# Fitting a helical minibinder to an IPExxxVDY family protein

The site on this IPExxxVDY family protein posed a mixed chemical problem. Its strands offered aliphatic and aromatic surface, which a partner could cover with nonpolar side chains. Beside them lay exposed backbone groups and a strongly basic loop, both costly to strip of water unless something polar takes its place. All structures and binding outcomes described here were computed, and none came from experiment.

Target sequence: MAVHKLFEDDFEEDNYTLIAIHCSTEDYRLAYLLNTNLNLKLARKREDLDYNYMEASFSIYEWNDEENCVTWNLVANTSKMEVEQTASAGSLFSDQQGKRTVSKYLIPERKRVDYFIKISSESYIKSSKIIVSKINAIAEVITAYSLNPNQLKSKNNLIFE

Starting binder, 84 residues: NKAEKAEEIIEEAKKSSKGGGVSEEEYDKVEDEVLNRIKEAKKKSDPDREIIEILREIVELLSEKYAKGELSPEDIIKMVNMLQ

Predicted starting complex, target first:
Amino acid sequence: MAVHKLFEDDFEEDNYTLIAIHCSTEDYRLAYLLNTNLNLKLARKREDLDYNYMEASFSIYEWNDEENCVTWNLVANTSKMEVEQTASAGSLFSDQQGKRTVSKYLIPERKRVDYFIKISSESYIKSSKIIVSKINAIAEVITAYSLNPNQLKSKNNLIFE
Amino acid sequence: NKAEKAEEIIEEAKKSSKGGGVSEEEYDKVEDEVLNRIKEAKKKSDPDREIIEILREIVELLSEKYAKGELSPEDIIKMVNMLQ
């Protein structure tokens, strides 16, 4: 039995558009820019994405466009956390003691991607070329492009329940 | 011209499926360099849209080939030389 058969839930996620965004602005600013430039209604979800096995949470925005039967998500790829770090044995100087910042990634194989947009539809998926073109016209966006989700090892992290 | 040569190199790289020998660190470093060049090109008072689009195409190509395990050191060398 193939591993794919053991995780049948991922067939439901094979029919969506995924867009990577390289943009150094804050999540709330990007959501605003997307809403105004693409006429979306993204709103931050009450609960962040929380993955216990990663000990990390990621901000997520959503718009359920019921008229068109399309759901839009904007999700941060990076979560930065402070962790306590005990100095390693063998150091006589305490320059490493205290706190350090650790970055966790929703999709670790694409660490440089700042955000993803996921567009899910039951009937028709909009042309990603037009959407990507509009995103790339936003001055704060370095670049954006479509991804094939099936090429992501961590694609199951993009199932937002 | 420079843009036409860059597009030819990009199309040649799209056809190659020889991969391996590129570490995550090497991939991350080159991708950071291309992203930074896009940022700097956009800051100019009269941004060259053709150059920006070429750089964007390079970022997308790097990401796709790395994900497929098709990114080679030769690909990196060609792309770095193109960024002159």

The binder presented its second and third helices. Its Leu35, Ile38, Lys39, Val59, Glu60 and Ser63 covered the target's strand residues His22, Ile142, Thr143 and Tyr145. Acidic side chains on helix 2 faced the target's Lys111 and Arg112, while binder Lys42 and Arg56 hydrogen-bonded to the target backbone. Each variant was built on, and compared with, the best design so far, called the baseline.

## p.Lys68Val

Replacing Lys68 on binder helix 3 with valine weakened predicted binding. The lysine had rested against the target's Gln151, whereas valine found no lasting partner, and a hydrogen bond from binder Ser63 to the target's Arg110 also disappeared. A short, branched side chain probably lacked the reach for this edge of the site.

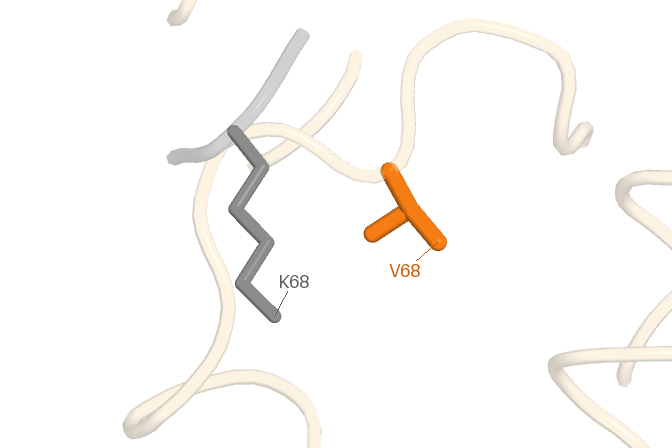
The p.Lys68Val site, with the old binder laid onto the new pose, the old side chain gray and the new one orange; target residues, blue in these close-ups, are too distant to appear. Each close-up shows one of several predicted models, with close polar atoms joined by dashes; some don't hold up in repeat predictions, and the text doesn't count them.

## p.Glu12Ala

With alanine in place of Glu12, predicted binding was essentially unchanged. This position on binder helix 1 made no persistent contact with the target in either form, so its charge appeared to matter little. The substitution was not kept.

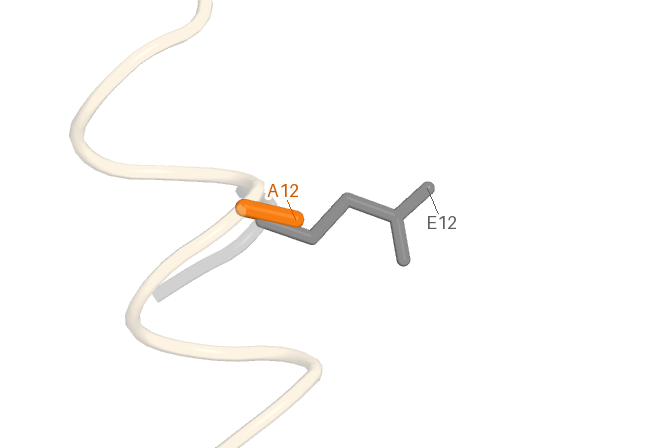
The p.Glu12Ala site, with no target residue near enough to draw.

## p.Glu24Arg

Reversing the charge at position 24, on binder helix 2, left predicted binding about where it was. Glutamate had formed a salt bridge with the target's Lys111. Arginine instead hydrogen-bonded to the backbone of target Pro108 and lay against the neighboring Glu109. Either the new contacts offset the old one or neither was worth much, and the baseline retained glutamate.

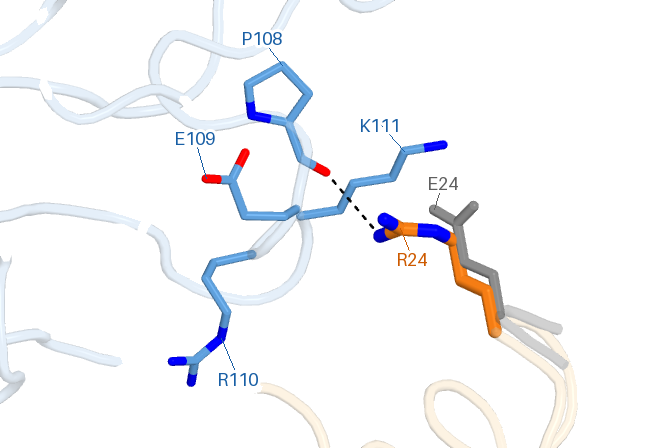
The p.Glu24Arg substitution beside target Pro108, Glu109, Arg110 and Lys111.

## p.Asp28Ser

Serine at position 28 made no appreciable difference to predicted binding. One turn further along binder helix 2, the aspartate had leaned on the target's Arg112, which serine only grazed. That contact seemed dispensable, perhaps because binder Glu31 and Asp32 also met the same arginine. The baseline stayed as it was.

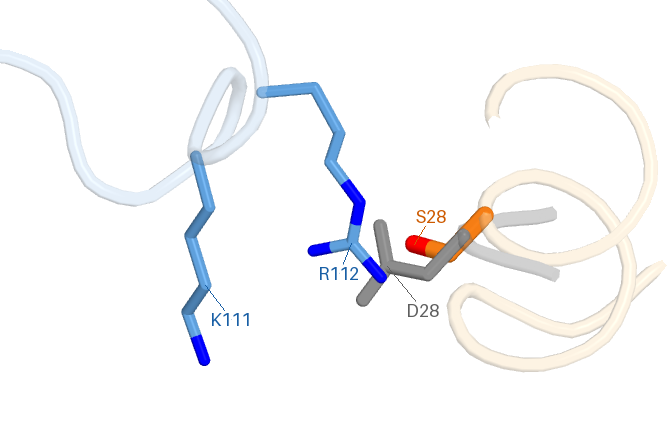
The p.Asp28Ser substitution with target Lys111 and Arg112.

## p.Met82Ala

Predicted binding became stronger when Met82 was shortened to alanine. Neither side chain, in a loop near the binder's C terminus, engaged the target consistently, so the contacts did not explain the gain. An indirect effect on the binder's conformation was possible. This variant became the baseline.

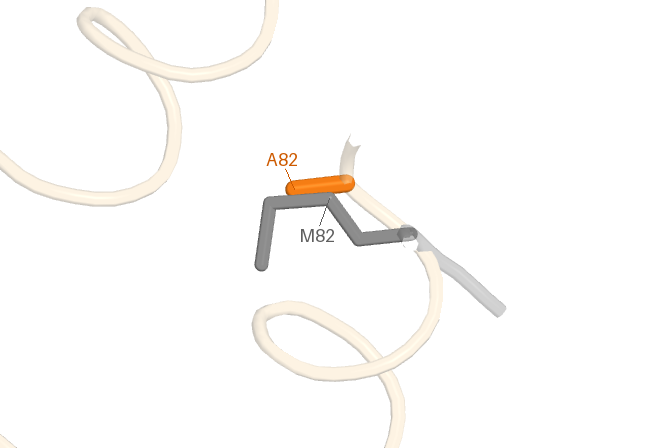
The p.Met82Ala site, with no target residue within drawing range.

## p.Ala67Asp

Aspartate in place of Ala67, on binder helix 3, gave weaker predicted binding. Alanine had only brushed the target's Arg110 and Gln151. Aspartate formed a salt bridge with that arginine, and binder Arg56 gained a hydrogen bond to target Asn136. In this setting, the ion pair may not have repaid the cost of desolvating its charges. The substitution was set aside.

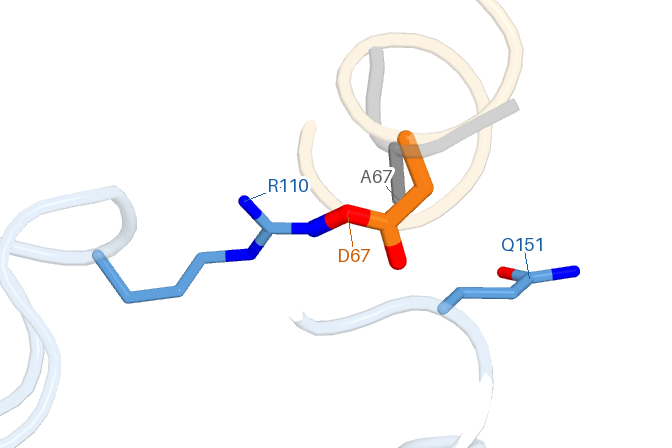
The p.Ala67Asp substitution near target Arg110 and Gln151.

## p.Glu31Lys

Exchanging Glu31 for lysine made predicted binding much weaker. Both side chains lay against the target's Arg112 from binder helix 2, but lysine brought a positive charge to an already basic surface. Binder Asp28 picked up contact with that arginine, while binder Ile38 lost contact with target Thr143. Electrostatic repulsion, perhaps unsettling the helix's position, was the likeliest explanation.

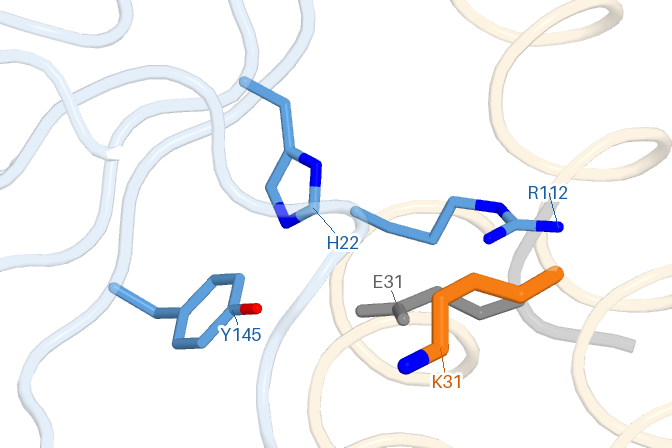
The p.Glu31Lys substitution among target His22, Arg112 and Tyr145.

## p.Glu60Asn

The variant with asparagine at position 60 was predicted to bind more weakly. Like the glutamate before it, asparagine sat against the target's Tyr145 from binder helix 3, so no change of partner accounted for the result. The lost charge could have mattered, as could asparagine's shorter reach and poorer helix propensity.

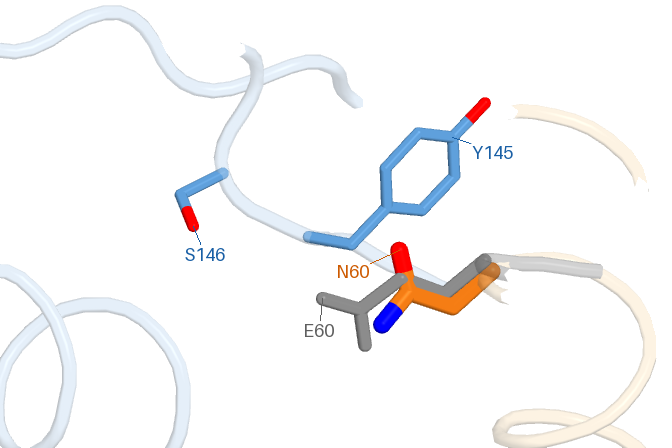
The p.Glu60Asn substitution next to target Tyr145 and Ser146.

## p.Leu35Ser, p.Ile38Phe, p.Val59Asn and p.Ser63Val

Together, these substitutions across binder helices 2 and 3 weakened predicted binding sharply. Leu35 had covered the target's His22, but serine merely skimmed it and the target's Ile142. Asn59 kept valine's contact with target Tyr145 and lost the one with Thr143. Phe38 still met target Ile142 and Thr143, and Val63 still met Tyr145.

Elsewhere, binder Lys42 lost its hydrogen bond to the backbone of target Ala139, and binder Arg56 lost both its bond to the Ile142 backbone and its contact with Thr143. Making central nonpolar positions polar plausibly loosened the fit, although no single substitution could be blamed.

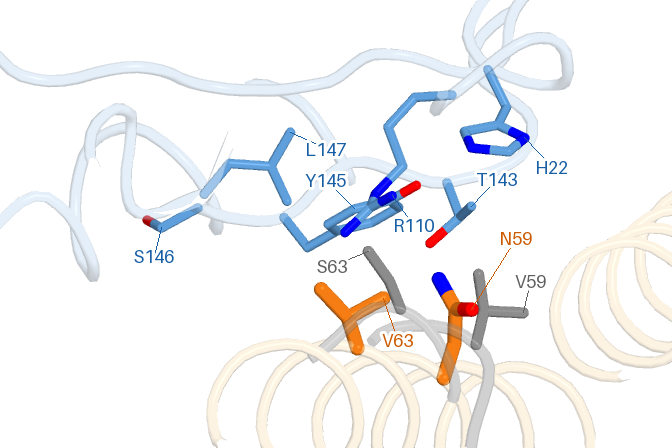
The p.Ser63Val and p.Val59Asn substitutions with target His22, Arg110, Thr143, Tyr145, Ser146 and Leu147.

## p.Ala67Val

Valine at binder position 67 led to weaker predicted binding. Alanine's glancing contacts with the target's Arg110 and Gln151 vanished, and nothing persistent replaced them. Extra nonpolar bulk apparently found no use here, and a beta-branched residue may also have suited helix 3 less well. Alanine remained in the baseline.

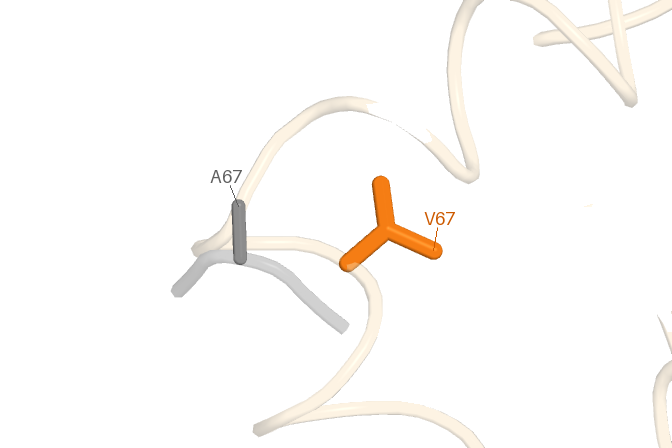
The p.Ala67Val site, with the old binder laid onto the new pose and no target residue close enough to show.

## p.Lys42Arg, p.Val59Phe, p.Glu60Met and p.Lys68Arg

Predicted binding was far weaker with this combination. On binder helix 2, Lys42 had hydrogen-bonded to the backbone of target Ala139 and Val141. Arginine bonded to the backbone of Asn136, Ile138 and Val141 and lay against Val141 and Ile142. On helix 3, Phe59 exchanged target Thr143 for His22 while keeping Tyr145, Met60 stayed on that tyrosine, and Arg68 lost hold of target Gln151.

Binder Asp28 gained contact with target Arg112, but binder Ile38 and Ser63 came away from target Thr143 and Tyr145, respectively. The added bulk may have disturbed the fit over the strands, and the richer hydrogen bonding at position 42 did not rescue it.

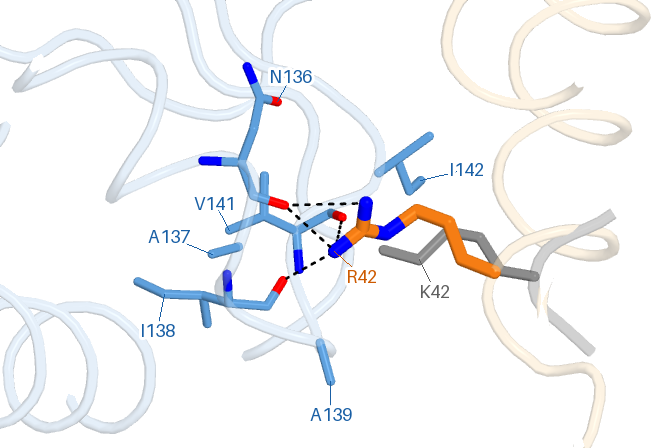
The p.Lys42Arg substitution beside target Asn136, Ala137, Ile138, Ala139, Val141 and Ile142.

## p.Arg56Asn

Shortening Arg56 to asparagine, on binder helix 3, produced much weaker predicted binding. Arginine had hydrogen-bonded to the backbone of target Asn136 and Ile142 while lying along Asn136 and Thr143. Asparagine managed only a hydrogen bond to Thr143, and binder Lys42 shifted a backbone bond from target Ala139 to Ile142. Arginine's length and guanidinium group seemed well suited to spanning separated backbone carbonyls, which a short amide could not do.

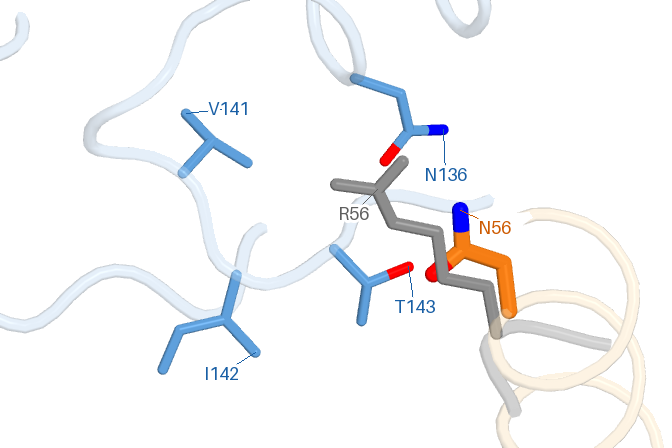
The p.Arg56Asn substitution with target Asn136, Val141, Ile142 and Thr143.

## p.Glu24Ser, p.Lys42Gln, p.Ala67Asp and p.Glu70Gln

This set of substitutions strengthened predicted binding. Binder Ser24 gave up the salt bridge to target Lys111, and Gln42 kept the backbone hydrogen bond to target Val141 but not the one to Ala139. Asp67 again paired with target Arg110, while position 70, in a binder loop, had no regular partner before or after. Elsewhere, binder Tyr27 settled against target Arg110 and binder Glu31 gained a hydrogen bond to target His22.

Since p.Ala67Asp alone had been unfavorable, either its effect depended on context or the other substitutions outweighed it. Better seating of helix 2 was a reasonable inference, but no substitution could claim the credit. All four entered the baseline.

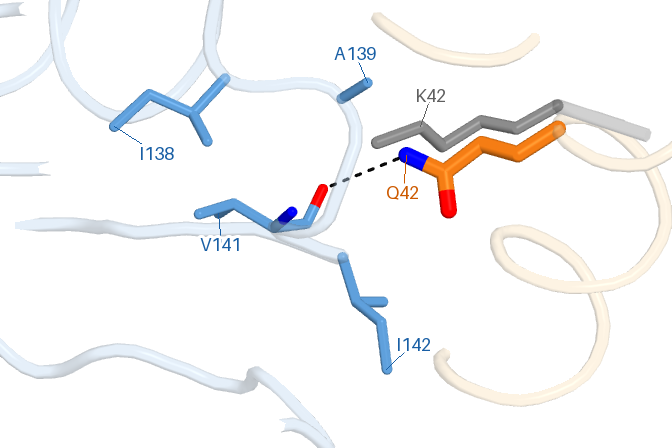
The p.Lys42Gln substitution near target Ile138, Ala139, Val141 and Ile142.

## p.Tyr27Gln, p.Asp32Glu, p.Leu35Phe and p.Gln42Glu

With these substitutions along binder helix 2, predicted binding was far weaker. The original residues had engaged the target's Arg110, Arg112, His22 and Val141 backbone, respectively. The variant could not be placed reliably on the target, so its new contacts could not be interpreted and the cause remained open.

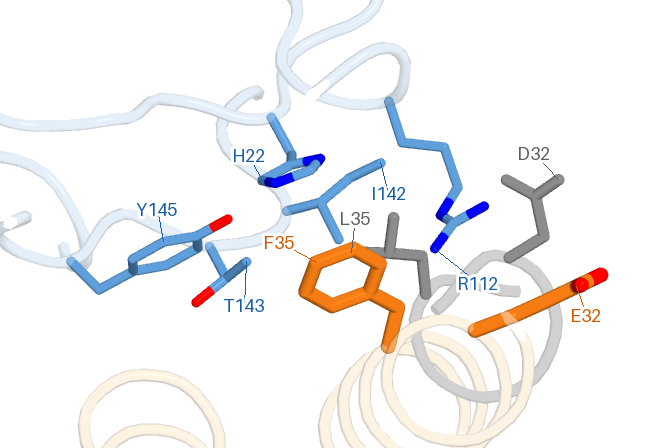
The p.Leu35Phe and p.Asp32Glu substitutions with target His22, Arg112, Ile142, Thr143 and Tyr145.

## p.Asp32Asn, p.Ser63Asn, p.Tyr66Lys and p.Asp67Asn

Much weaker predicted binding followed from this group. Binder Asn32 still touched target Arg112 and Asn67 grazed target Arg110 and Gln151, but both salt bridges were gone. Lys66, like the tyrosine, made only marginal contact with target Glu109. Asn63 stayed against target Tyr145 and added hydrogen bonds to it and, through backbone, to Arg110.

Binder Tyr27 also left target Arg110, and binder Glu31 lost its hydrogen bonds to target His22 and Tyr145. Removing acids and adding a lysine opposite the basic loop probably cost more than the new bonds returned, though the substitutions were not separated.

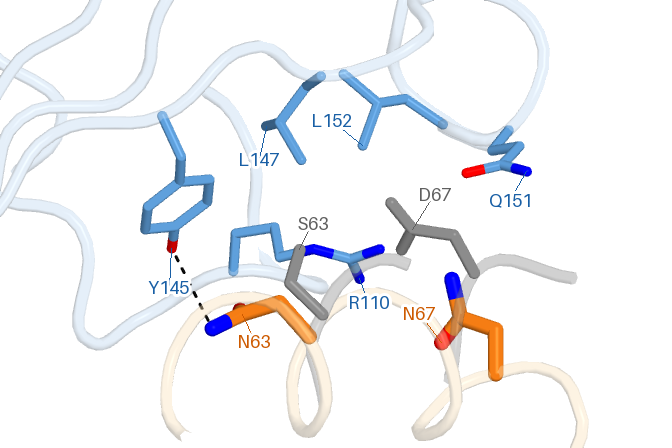
The p.Ser63Asn and p.Asp67Asn substitutions with target Arg110, Tyr145, Leu147, Gln151 and Leu152.

## p.Tyr27Trp, p.Glu31Leu, p.Gln42Glu and p.Arg56Gln

The variant carrying these substitutions was predicted to bind far more weakly. Binder Trp27 only brushed target Arg110. Leu31 lay against target His22 and Arg112 but could not reproduce glutamate's hydrogen bonds to His22 and Tyr145. Glu42 lost the bond to the target's Val141 backbone, as might be expected if a carboxylate faced a carbonyl.

Binder Gln56 still met target Asn136 and Thr143 and bonded to the Ile142 backbone, but lost arginine's backbone bonds to Asn136 and Val141. A new salt bridge from binder Asp28 to target Arg112 did not compensate. The result agreed with the single substitutions at positions 31 and 56, without isolating either.

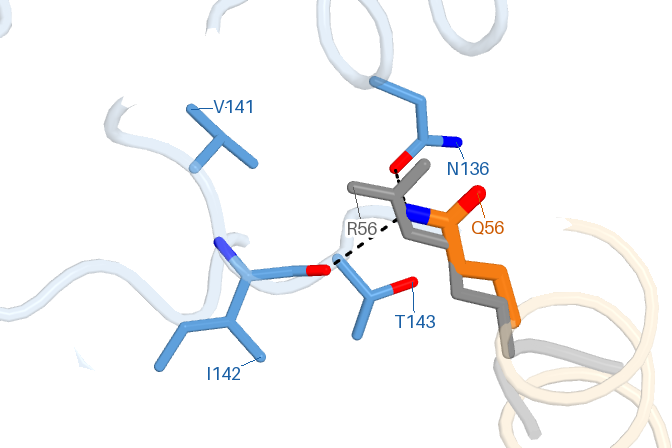
The p.Arg56Gln substitution beside target Asn136, Val141, Ile142 and Thr143.

## The resulting design

The best design carried p.Met82Ala together with p.Glu24Ser, p.Lys42Gln, p.Ala67Asp and p.Glu70Gln. Its predicted binding was far stronger than that of the starting binder, and its interface was modelled with confidence.

Final sequence: NKAEKAEEIIEEAKKSSKGGGVSSEEYDKVEDEVLNRIKEAQKKSDPDREIIEILREIVELLSEKYDKGQLSPEDIIKMVNALQ

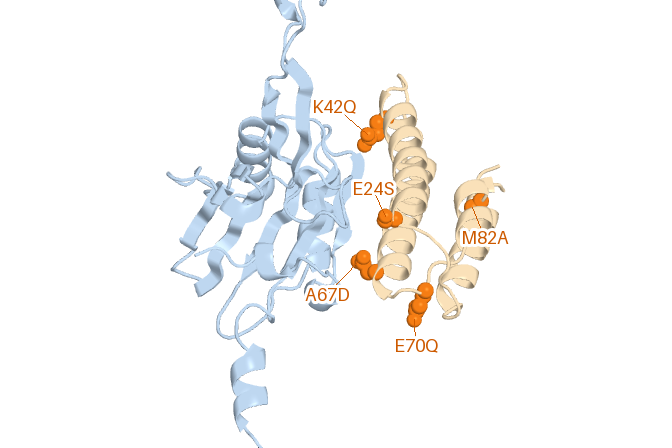
The whole final complex, with the target pale blue, the binder pale orange and side chains that differ from the start shown as orange spheres.

## What the target wants from a binder

The predictions most clearly favored a long hydrogen-bond donor, arginine, at binder position 56, reaching the target backbone at Asn136, Val141 and Ile142. They also favored glutamate at position 31, next to the target's Arg112 and bonded to His22 and Tyr145. Single substitutions further supported Glu60 against target Tyr145 and Lys68 against target Gln151.

Evidence for the rest came from combinations. The favored design covered the target's strands with moderately sized aliphatic residues, Leu35, Ile38 and Val59, flanked by Lys39 and a small Ser63. Its Gln42 offered a donor to the target's Val141 backbone, its Asp32 paired with target Arg112, and its Tyr27 and Asp67 met target Arg110, although Asp67 was favored only in company. Binder positions 12, 24 and 28 tolerated the changes tried, and alanine was preferred to methionine at 82 for no visible reason.

The predictions argued against positive charge at position 31, shorter side chains at 56, 60 or 68, and valine at 67. More tentatively, they disfavored polar or bulky replacements over the strands, an acid at 42, and removing the acids at 32 and 67 together. An added salt bridge or hydrogen bond was not, by itself, a reliable sign of stronger predicted binding.